Side-chain replacements in a minibinder against a VapC family toxin

The target is a type II toxin-antitoxin system VapC family toxin from a Euryarchaeota archaeon.

Target sequence: MKTFDSWAWIEYLKGSKAGAIVRAMVESDEVLSTPAVCLAEIKGKYLSEGRDPEDPLRFVKSRTSIIDVDAGVAEEAADLKFDHGLHMVDALVLACARTLAADLVTGDRHFRGIDGVVMLES

Starting binder sequence: GEAERARAAEVLRALESLQERGRPSNMEKMVPQSPKAQRVYEKYSAEGGDLAEAQALVIEEIRRILQ

Folding the sequences together gives this model.
């Protein structure tokens, strides 16, 4: 089981080399999740580029379970931020993966060396 | 088939983790990825009652189906 952050999704959507690795997971039978906060990041990127985000967001929501930041996830994110020196959004994303006992798939170097993270190369 | 059974097992692991962490709101987000898990969830969610008890019953039923 994997959790995808916005970095992984953006690479998939643009069809990069790292995106091909994400595509293999998307096209598999694996259970996948996306933190709800990552939908904001994906939409924001499309809007900043003057592009329509509707189809990509619909796909992400149809293929994966969207995981909410509830009070428990938020409290765990604070511990992860403190323990690993993460930015708040990165900590929230990792907490969403941890609450599902899933591995986080990302290429964001801030996650390097953290257990339960599958690092992609750009 | 084997793929559906594998998805049900992954969903079960996620539900067990959510239960241990006390995060009931995300449980219903995971079940649609397994038709077996979703059918169990719908059965118990329609009956109402204590939310924590319903979650434990859903997890136990999925566990039983996979054994």
């Amino acid at each position: 089981m994997k959790t995808f952050d916005s970095w992984a999704w953006i690479e998939y959507l643009k069809g990069s080399k790292a995106g091909a690795i994400v595509r293999a997971m998307v096209e598999s039978d694996e259970v996948l999740s996306t933190p709800a906060v990552c939908l904001a990041e994906i939409k924001g990127k499309y809007l900043s580029e003057g592009r329509d985000p509707e189809d990509p967001l619909r796909f992400v929501k149809s293929r994966t379970s969207i995981i909410d930041v509830d009070a428990g996830v938020a409290e765990e994110a604070a511990d992860l931020k403190f323990d690993h020196g993460l930015h708040m959004v990165d900590a929230l994303v990792l907490a969403c993966a941890r609450t599902l006992a899933a591995d986080l798939v990302t290429g964001d170097r801030h996650f390097r060396g953290i257990d339960g993270v599958v690092m992609l190369e750009s | 088939g084997e793929a559906e059974r594998a998805r049900a097992a992954e969903v079960l692991r996620a539900l067990e983790s959510l239960q241990e962490r006390g995060r009931p709101s995300n449980m219903e987000k995971m079940v649609p990825q397994s038709p077996k898990a979703q059918r169990v969830y719908e059965k118990y969610s329609a009956e109402g009652g204590d939310l924590a008890e319903a979650q434990a019953l859903v997890i136990e039923e999925i566990r039983r189906i996979l054994q």

All structures and binding effects here are computed rather than measured, so they may be mistaken.

Step 1. Introduced into the starting binder, p.Arg21Ile is predicted to impair binding. In helix 1, Arg21 forms a salt bridge with target Glu76 and a hydrogen bond to the backbone of target Arg98. Isoleucine keeps the packing against target Thr99 but can make neither polar contact, which probably explains the loss. The starting design stays.

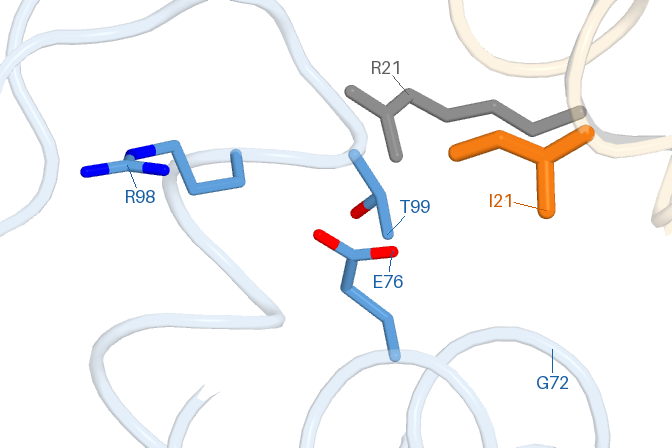
p.Arg21Ile, with the old side chain gray, the new one orange, and target Glu76, Arg98 and Thr99 blue. Dashes in these pictures mark polar contacts in a single prediction; a bond that most other predictions lack is treated as absent in the text.

Step 2. Predicted binding by the p.Arg13Ser variant resembles that of the best design so far. Arg13, in helix 1, only grazes target Met1, and serine finds no lasting partner, so there seems little to lose. The replacement is not kept.

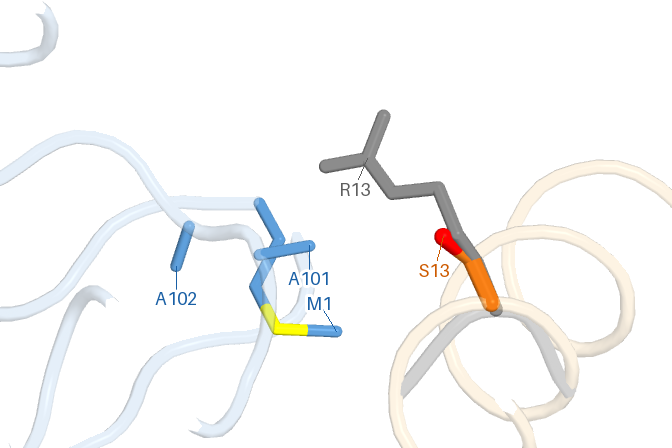
p.Arg13Ser with target Met1, Ala101 and Ala102.

Step 3. p.Ala14Leu/p.Arg23Tyr/p.Gln33Leu is predicted to render the binder far less potent. Beforehand, Ala14 in helix 1 touches target Met1, Arg23 in the loop pairs with target Asp70 and Glu76, and Gln33 in helix 2 hydrogen-bonds to target Leu32 and Ser65. The variant cannot be placed reliably on the target and is dropped, with no single replacement identifiable as the cause.

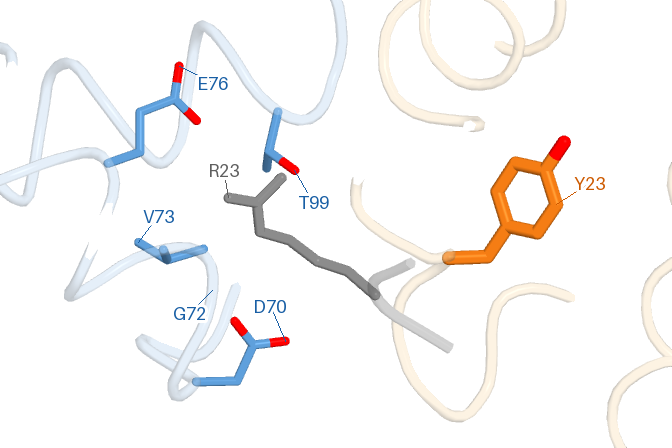
p.Arg23Tyr, overlaid on the earlier pose, with target Asp70, Glu76 and Thr99.

Step 4. For p.Gln33Arg, computed affinity is similar to that of the best design so far. Arginine keeps the contacts with target Val31 and Ser65 and trades the hydrogen bond to the target backbone at Leu32 for bonds at Ser62 and Arg63. It also nears the positive charge of target Arg63, so gains and costs may cancel. The binder keeps Gln33.

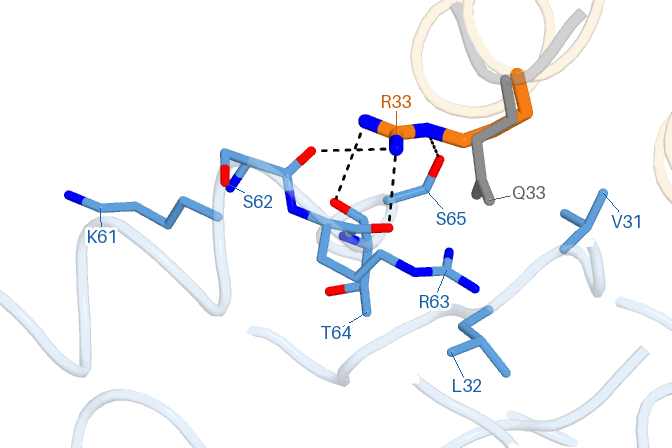
p.Gln33Arg with target Val31, Ser62, Arg63 and Ser65.

Step 5. After p.Arg21Val/p.Lys29Arg/p.Gln33Asp, modelled binding deteriorates sharply. Valine cannot keep the salt bridge to target Glu76, as in step 1, but the helix 2 partners of target Asp68 and Ser65 change too. No dependable structure emerges to separate these effects, and the set is discarded.

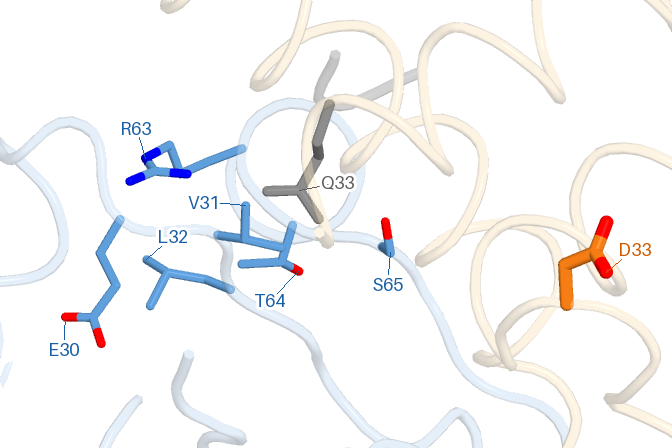
p.Gln33Asp, overlaid on the earlier pose, with target Glu30, Val31 and Ser65.

Step 6. Swapped into the best design so far, p.Ser17Asp/p.Arg23Glu/p.Gln33His greatly impairs predicted binding. Ser17, in helix 1, originally hydrogen-bonds to the backbone of target Thr99. Adding two carboxylates against a rather acidic surface may be costly, although the new contacts are uncertain. None of the three is kept.

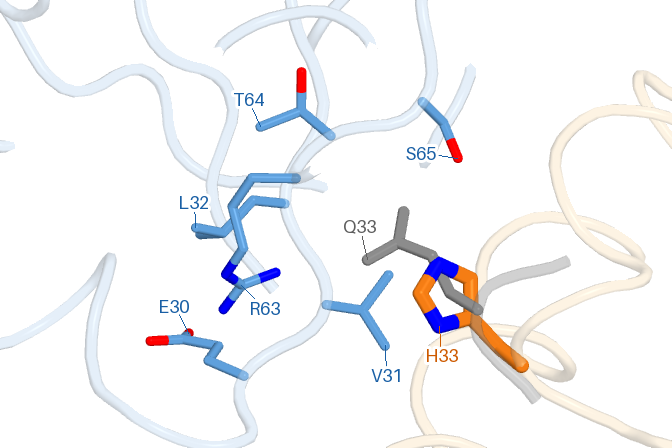
p.Gln33His, overlaid on the earlier pose, with target Val31, Leu32 and Ser65.

Step 7. Expected binding by p.Glu10Ala/p.Asn26Ser/p.Gln33Ile falls far behind that of the best design so far. All three original residues hydrogen-bond to the target backbone: Glu10 at Met1 and Val31, Asn26 at Asp68, and Gln33 at Leu32. Shorter or nonpolar side chains plausibly forfeit these bonds, but the bound arrangement is unresolved. The variant is set aside.

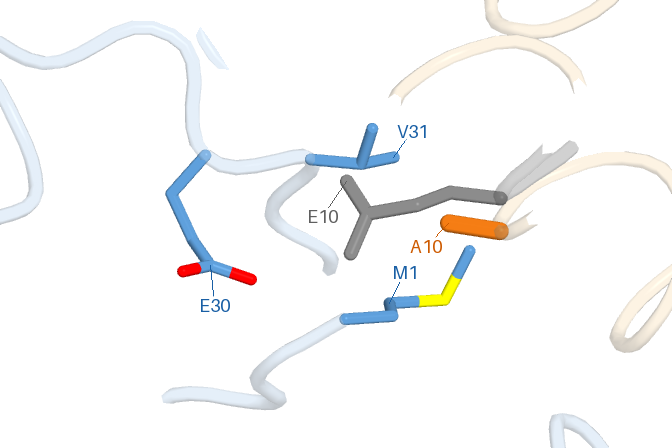
p.Glu10Ala with target Met1, Glu30 and Val31.

Step 8. p.Arg13Phe/p.Lys29Glu/p.Gln33Met makes the binder much less potent in the prediction. Lys29 forms a salt bridge with target Asp68, which glutamate could turn into repulsion. With three replacements and no trustworthy structure, that remains a hypothesis. The starting design stays.

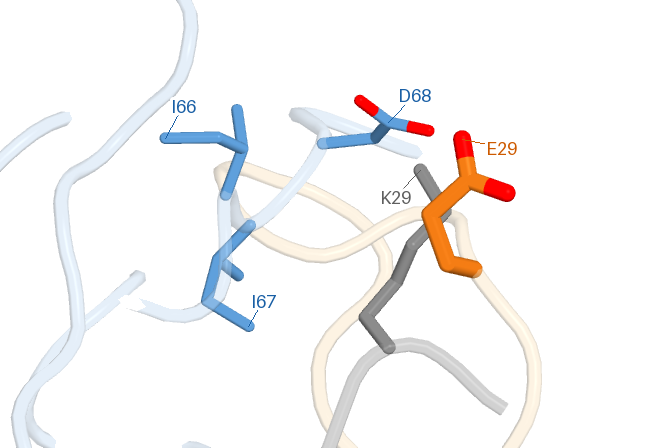
p.Lys29Glu, overlaid on the earlier pose, with target Ile66, Ile67 and Asp68.

Step 9. With p.Arg23Glu, predicted affinity is about level with the best design so far. The loop loses its salt bridges to target Asp70 and Glu76, while glutamate sits near the like charge of Asp70 and gains a hydrogen bond to the backbone of target Val73. These contacts do not readily explain such tolerance. The replacement is not adopted.

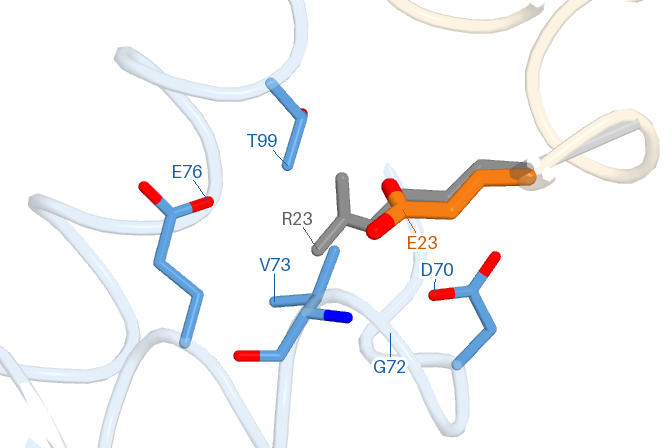
p.Arg23Glu with target Asp70, Gly72, Val73 and Glu76.

Step 10. Following p.Arg23Lys, computed binding weakens. Lysine retains only the packing on target Gly72, and binder Glu10 loses its hydrogen bond to target Val31. Since glutamate is tolerated here, hydrogen bonding to the target backbone may matter more than positive charge. The binder keeps Arg23.

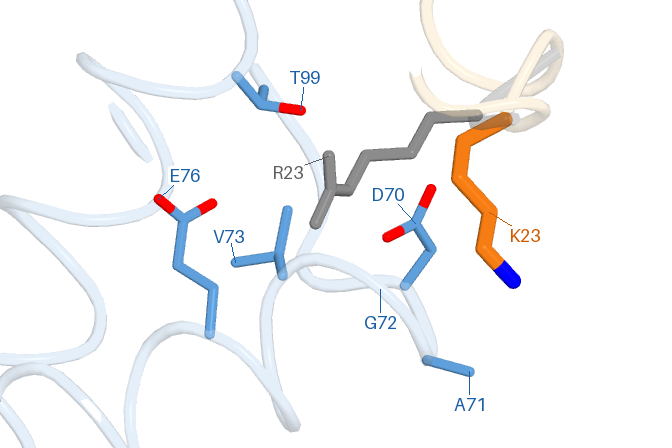
p.Arg23Lys with target Asp70, Gly72 and Glu76.

Step 11. Placed in the best design so far, p.Ala14Val is predicted to impair binding severely. Alanine's methyl group rests against target Met1, whereas valine yields no credible complex. Crowding is a likely reason, perhaps compounded by valine's lower helix propensity. Alanine stays.

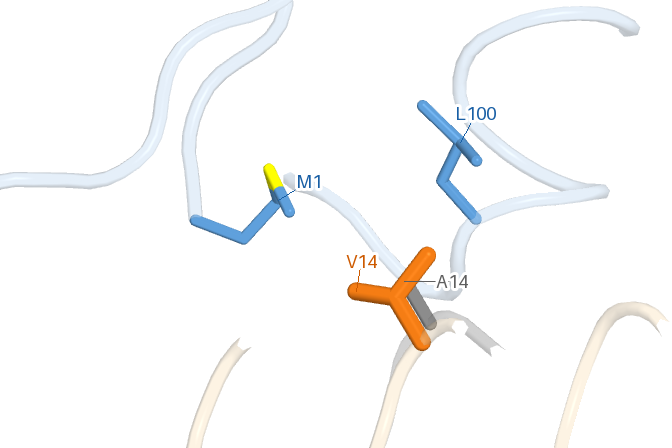
p.Ala14Val with target Met1 and Leu100.

Step 12. Modelled binding by p.Ala3Arg/p.Arg13Phe/p.Ala14Phe trails the best design so far by a wide margin. The two helix 1 alanines originally touch target Asp29 and Met1, and the new contacts cannot be assigned. Bulk at binder position 14 is a suspect, given step 11, but is not isolated here. The set is dropped.

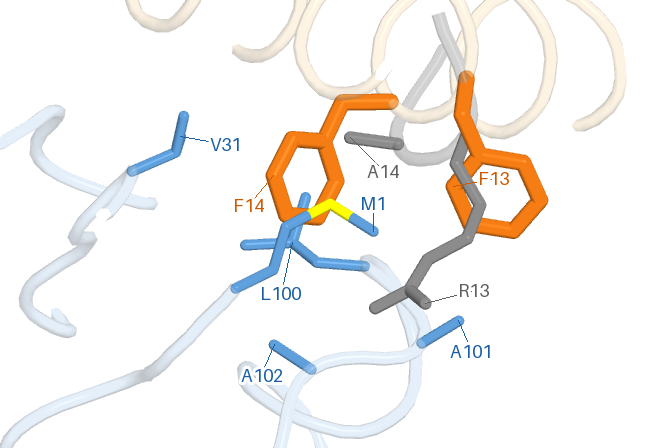
p.Arg13Phe/p.Ala14Phe with target Met1, Leu100 and Ala101.

Step 13. p.Arg13Tyr/p.Lys29Arg/p.Gln33Lys is expected to leave the binder far less potent. Position 29 keeps the charge that pairs with target Asp68, and position 33, beside target Ser65, accepts a positive residue in step 4. The old contacts thus offer no clear explanation, and the new ones are undetermined. Nothing is carried forward.

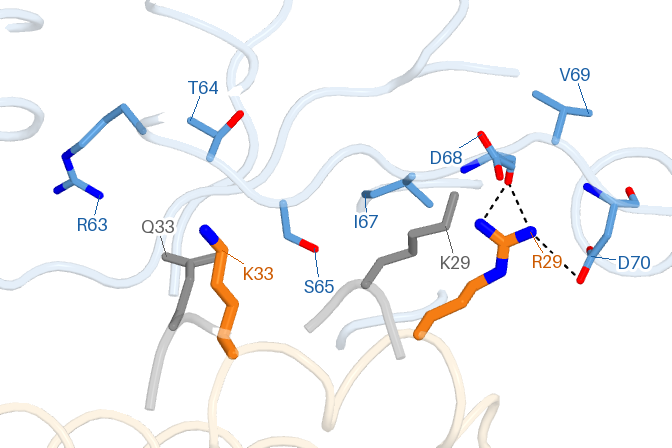
p.Lys29Arg/p.Gln33Lys with target Arg63, Ser65 and Asp68.

Step 14. For p.Ala14Arg, predicted affinity is far lower than for the best design so far. No convincing bound arrangement is found. Arginine suits helices well, so its failure alongside valine suggests a shortage of room beside target Met1. Alanine again stays.

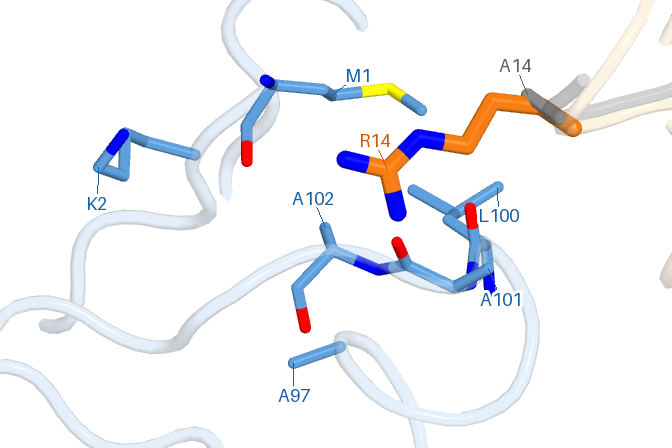
p.Ala14Arg, overlaid on the earlier pose, with target Met1, Lys2 and Leu100.

Step 15. After p.Asn26Gln, predicted binding improves. This helix 2 residue keeps its hydrogen bond to the backbone of target Asp68, adds one to target Asp70, and packs against both. The extra methylene apparently lets a neutral amide reach further across this acidic patch. The variant becomes the best design so far.

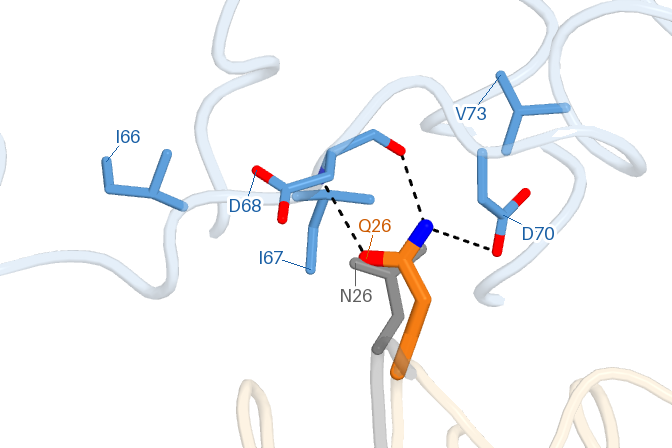
p.Asn26Gln with target Asp68, Asp70 and Val73.

Step 16. Added to that design, p.Arg13Lys leaves computed binding essentially unchanged. Lysine rests against target Ala101, where arginine has no stable contact, but binder Gln26 stops packing on target Asp70. The two shifts may offset each other, and the variant is not adopted.

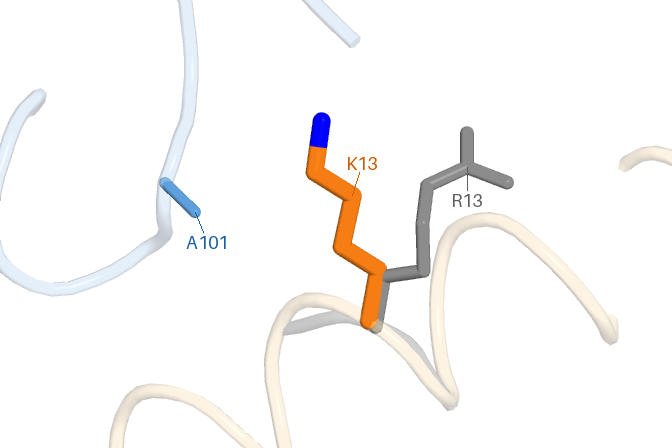
p.Arg13Lys with target Ala101.

Step 17. Predicted binding by p.Val11Gln/p.Lys29Glu/p.Gln33Arg lags far behind the best design so far. Val11, in helix 1, only brushes target Val31, and Arg33 alone is tolerated in step 4. Repulsion between binder Glu29 and target Asp68 is again plausible, but without a reliable structure an effect of position 11 cannot be excluded. The set is discarded.

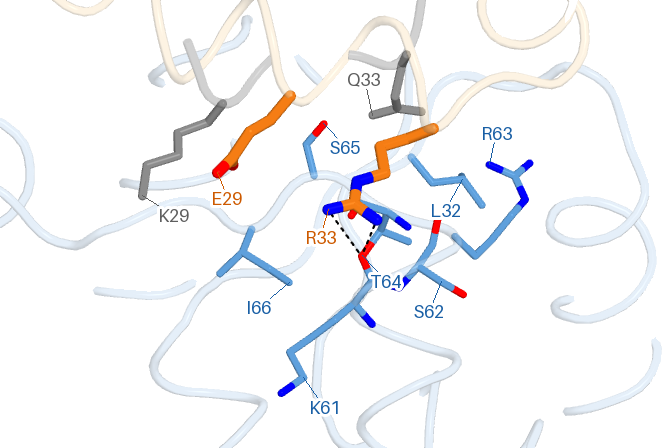
p.Lys29Glu/p.Gln33Arg with target Leu32, Arg63 and Ser65.

Step 18. p.Ala3Val/p.Glu10Gln/p.Arg13Lys is predicted to render the binder more potent. Val3 still touches target Asp29, and Lys13 meets target Ala101. Gln10 preserves the hydrogen bonds to the target backbone at Met1 and Val31 while removing a negative charge near target Glu30. Elsewhere, binder Arg23 gains contacts with target Asp70, Val73 and Thr99, while binder Gln26 loses its packing on Asp70. Relief of repulsion may contribute, though no variant isolates it. All three replacements are carried forward.

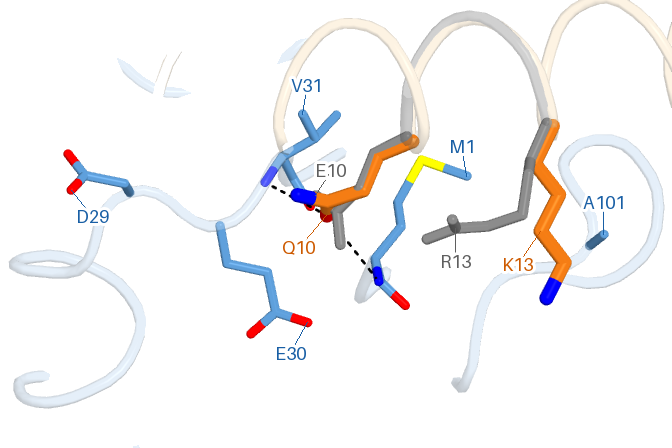
p.Glu10Gln/p.Arg13Lys with target Met1, Glu30, Val31 and Ala101.

Step 19. With p.Leu18Ile/p.Lys29Asn/p.Met30Ile, computed affinity is higher than for the best design so far. In helix 1, Ile18 still packs against target Thr99 and Leu100 and adds a main-chain hydrogen bond with Thr99, while neighbouring Ser17 gains bonds to the target backbone at Arg98 and Ala101. In helix 2, Asn29 exchanges the salt bridge to target Asp68 for a hydrogen bond, and Ile30 touches only target Leu100, giving up Ser65 and Ile67. Binder Arg23 and Gln26 also shed some contacts. The new backbone bonds may outweigh these losses, but the credit belongs to the set, which is kept.

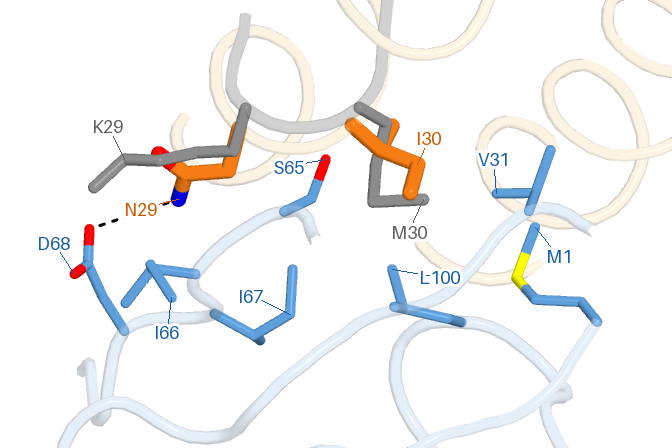
p.Lys29Asn/p.Met30Ile with target Ser65, Asp68 and Leu100.

The best design overall combines steps 15, 18 and 19, and is predicted to bind far better than the start.

Final binder sequence: GEVERARAAQVLKALESIQERGRPSQMENIVPQSPKAQRVYEKYSAEGGDLAEAQALVIEEIRRILQ

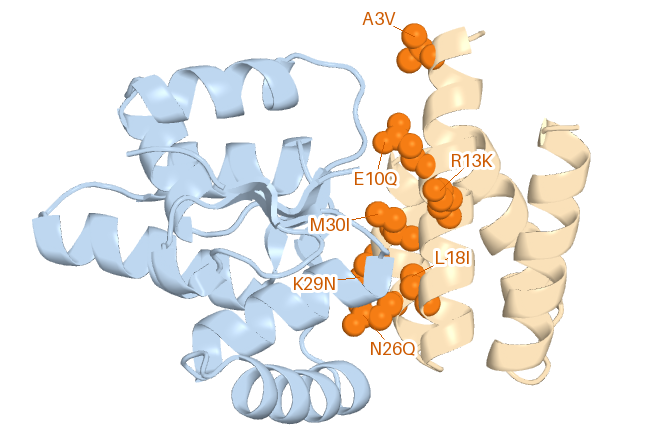
The final complex, with the target pale blue, the binder pale orange and the side chains that differ from the start as orange spheres.

Against this target, the predictions favor a binder that hydrogen-bonds to exposed backbone and meets acidic patches with neutral amides. Binder Gln10 lies by target Met1 and Val31, Gln26 and Asn29 engage the target's Asp68 to Asp70 stretch, and Ser17 bonds along the target backbone from Arg98 to Ala101. Binder Ile18 and Ile30 supply nonpolar packing on target Leu100. Of the adopted replacements, only Gln26 shows a predicted gain on its own.

The predictions also favor keeping binder Arg21 opposite target Glu76, a side chain at position 23 that reaches the target backbone, and glutamine or arginine at position 33. They disfavor isoleucine at 21, lysine at 23 and, most strongly, side chains larger than alanine at 14. A negative charge at 29 also looks unfavorable, though that evidence comes only from combined replacements.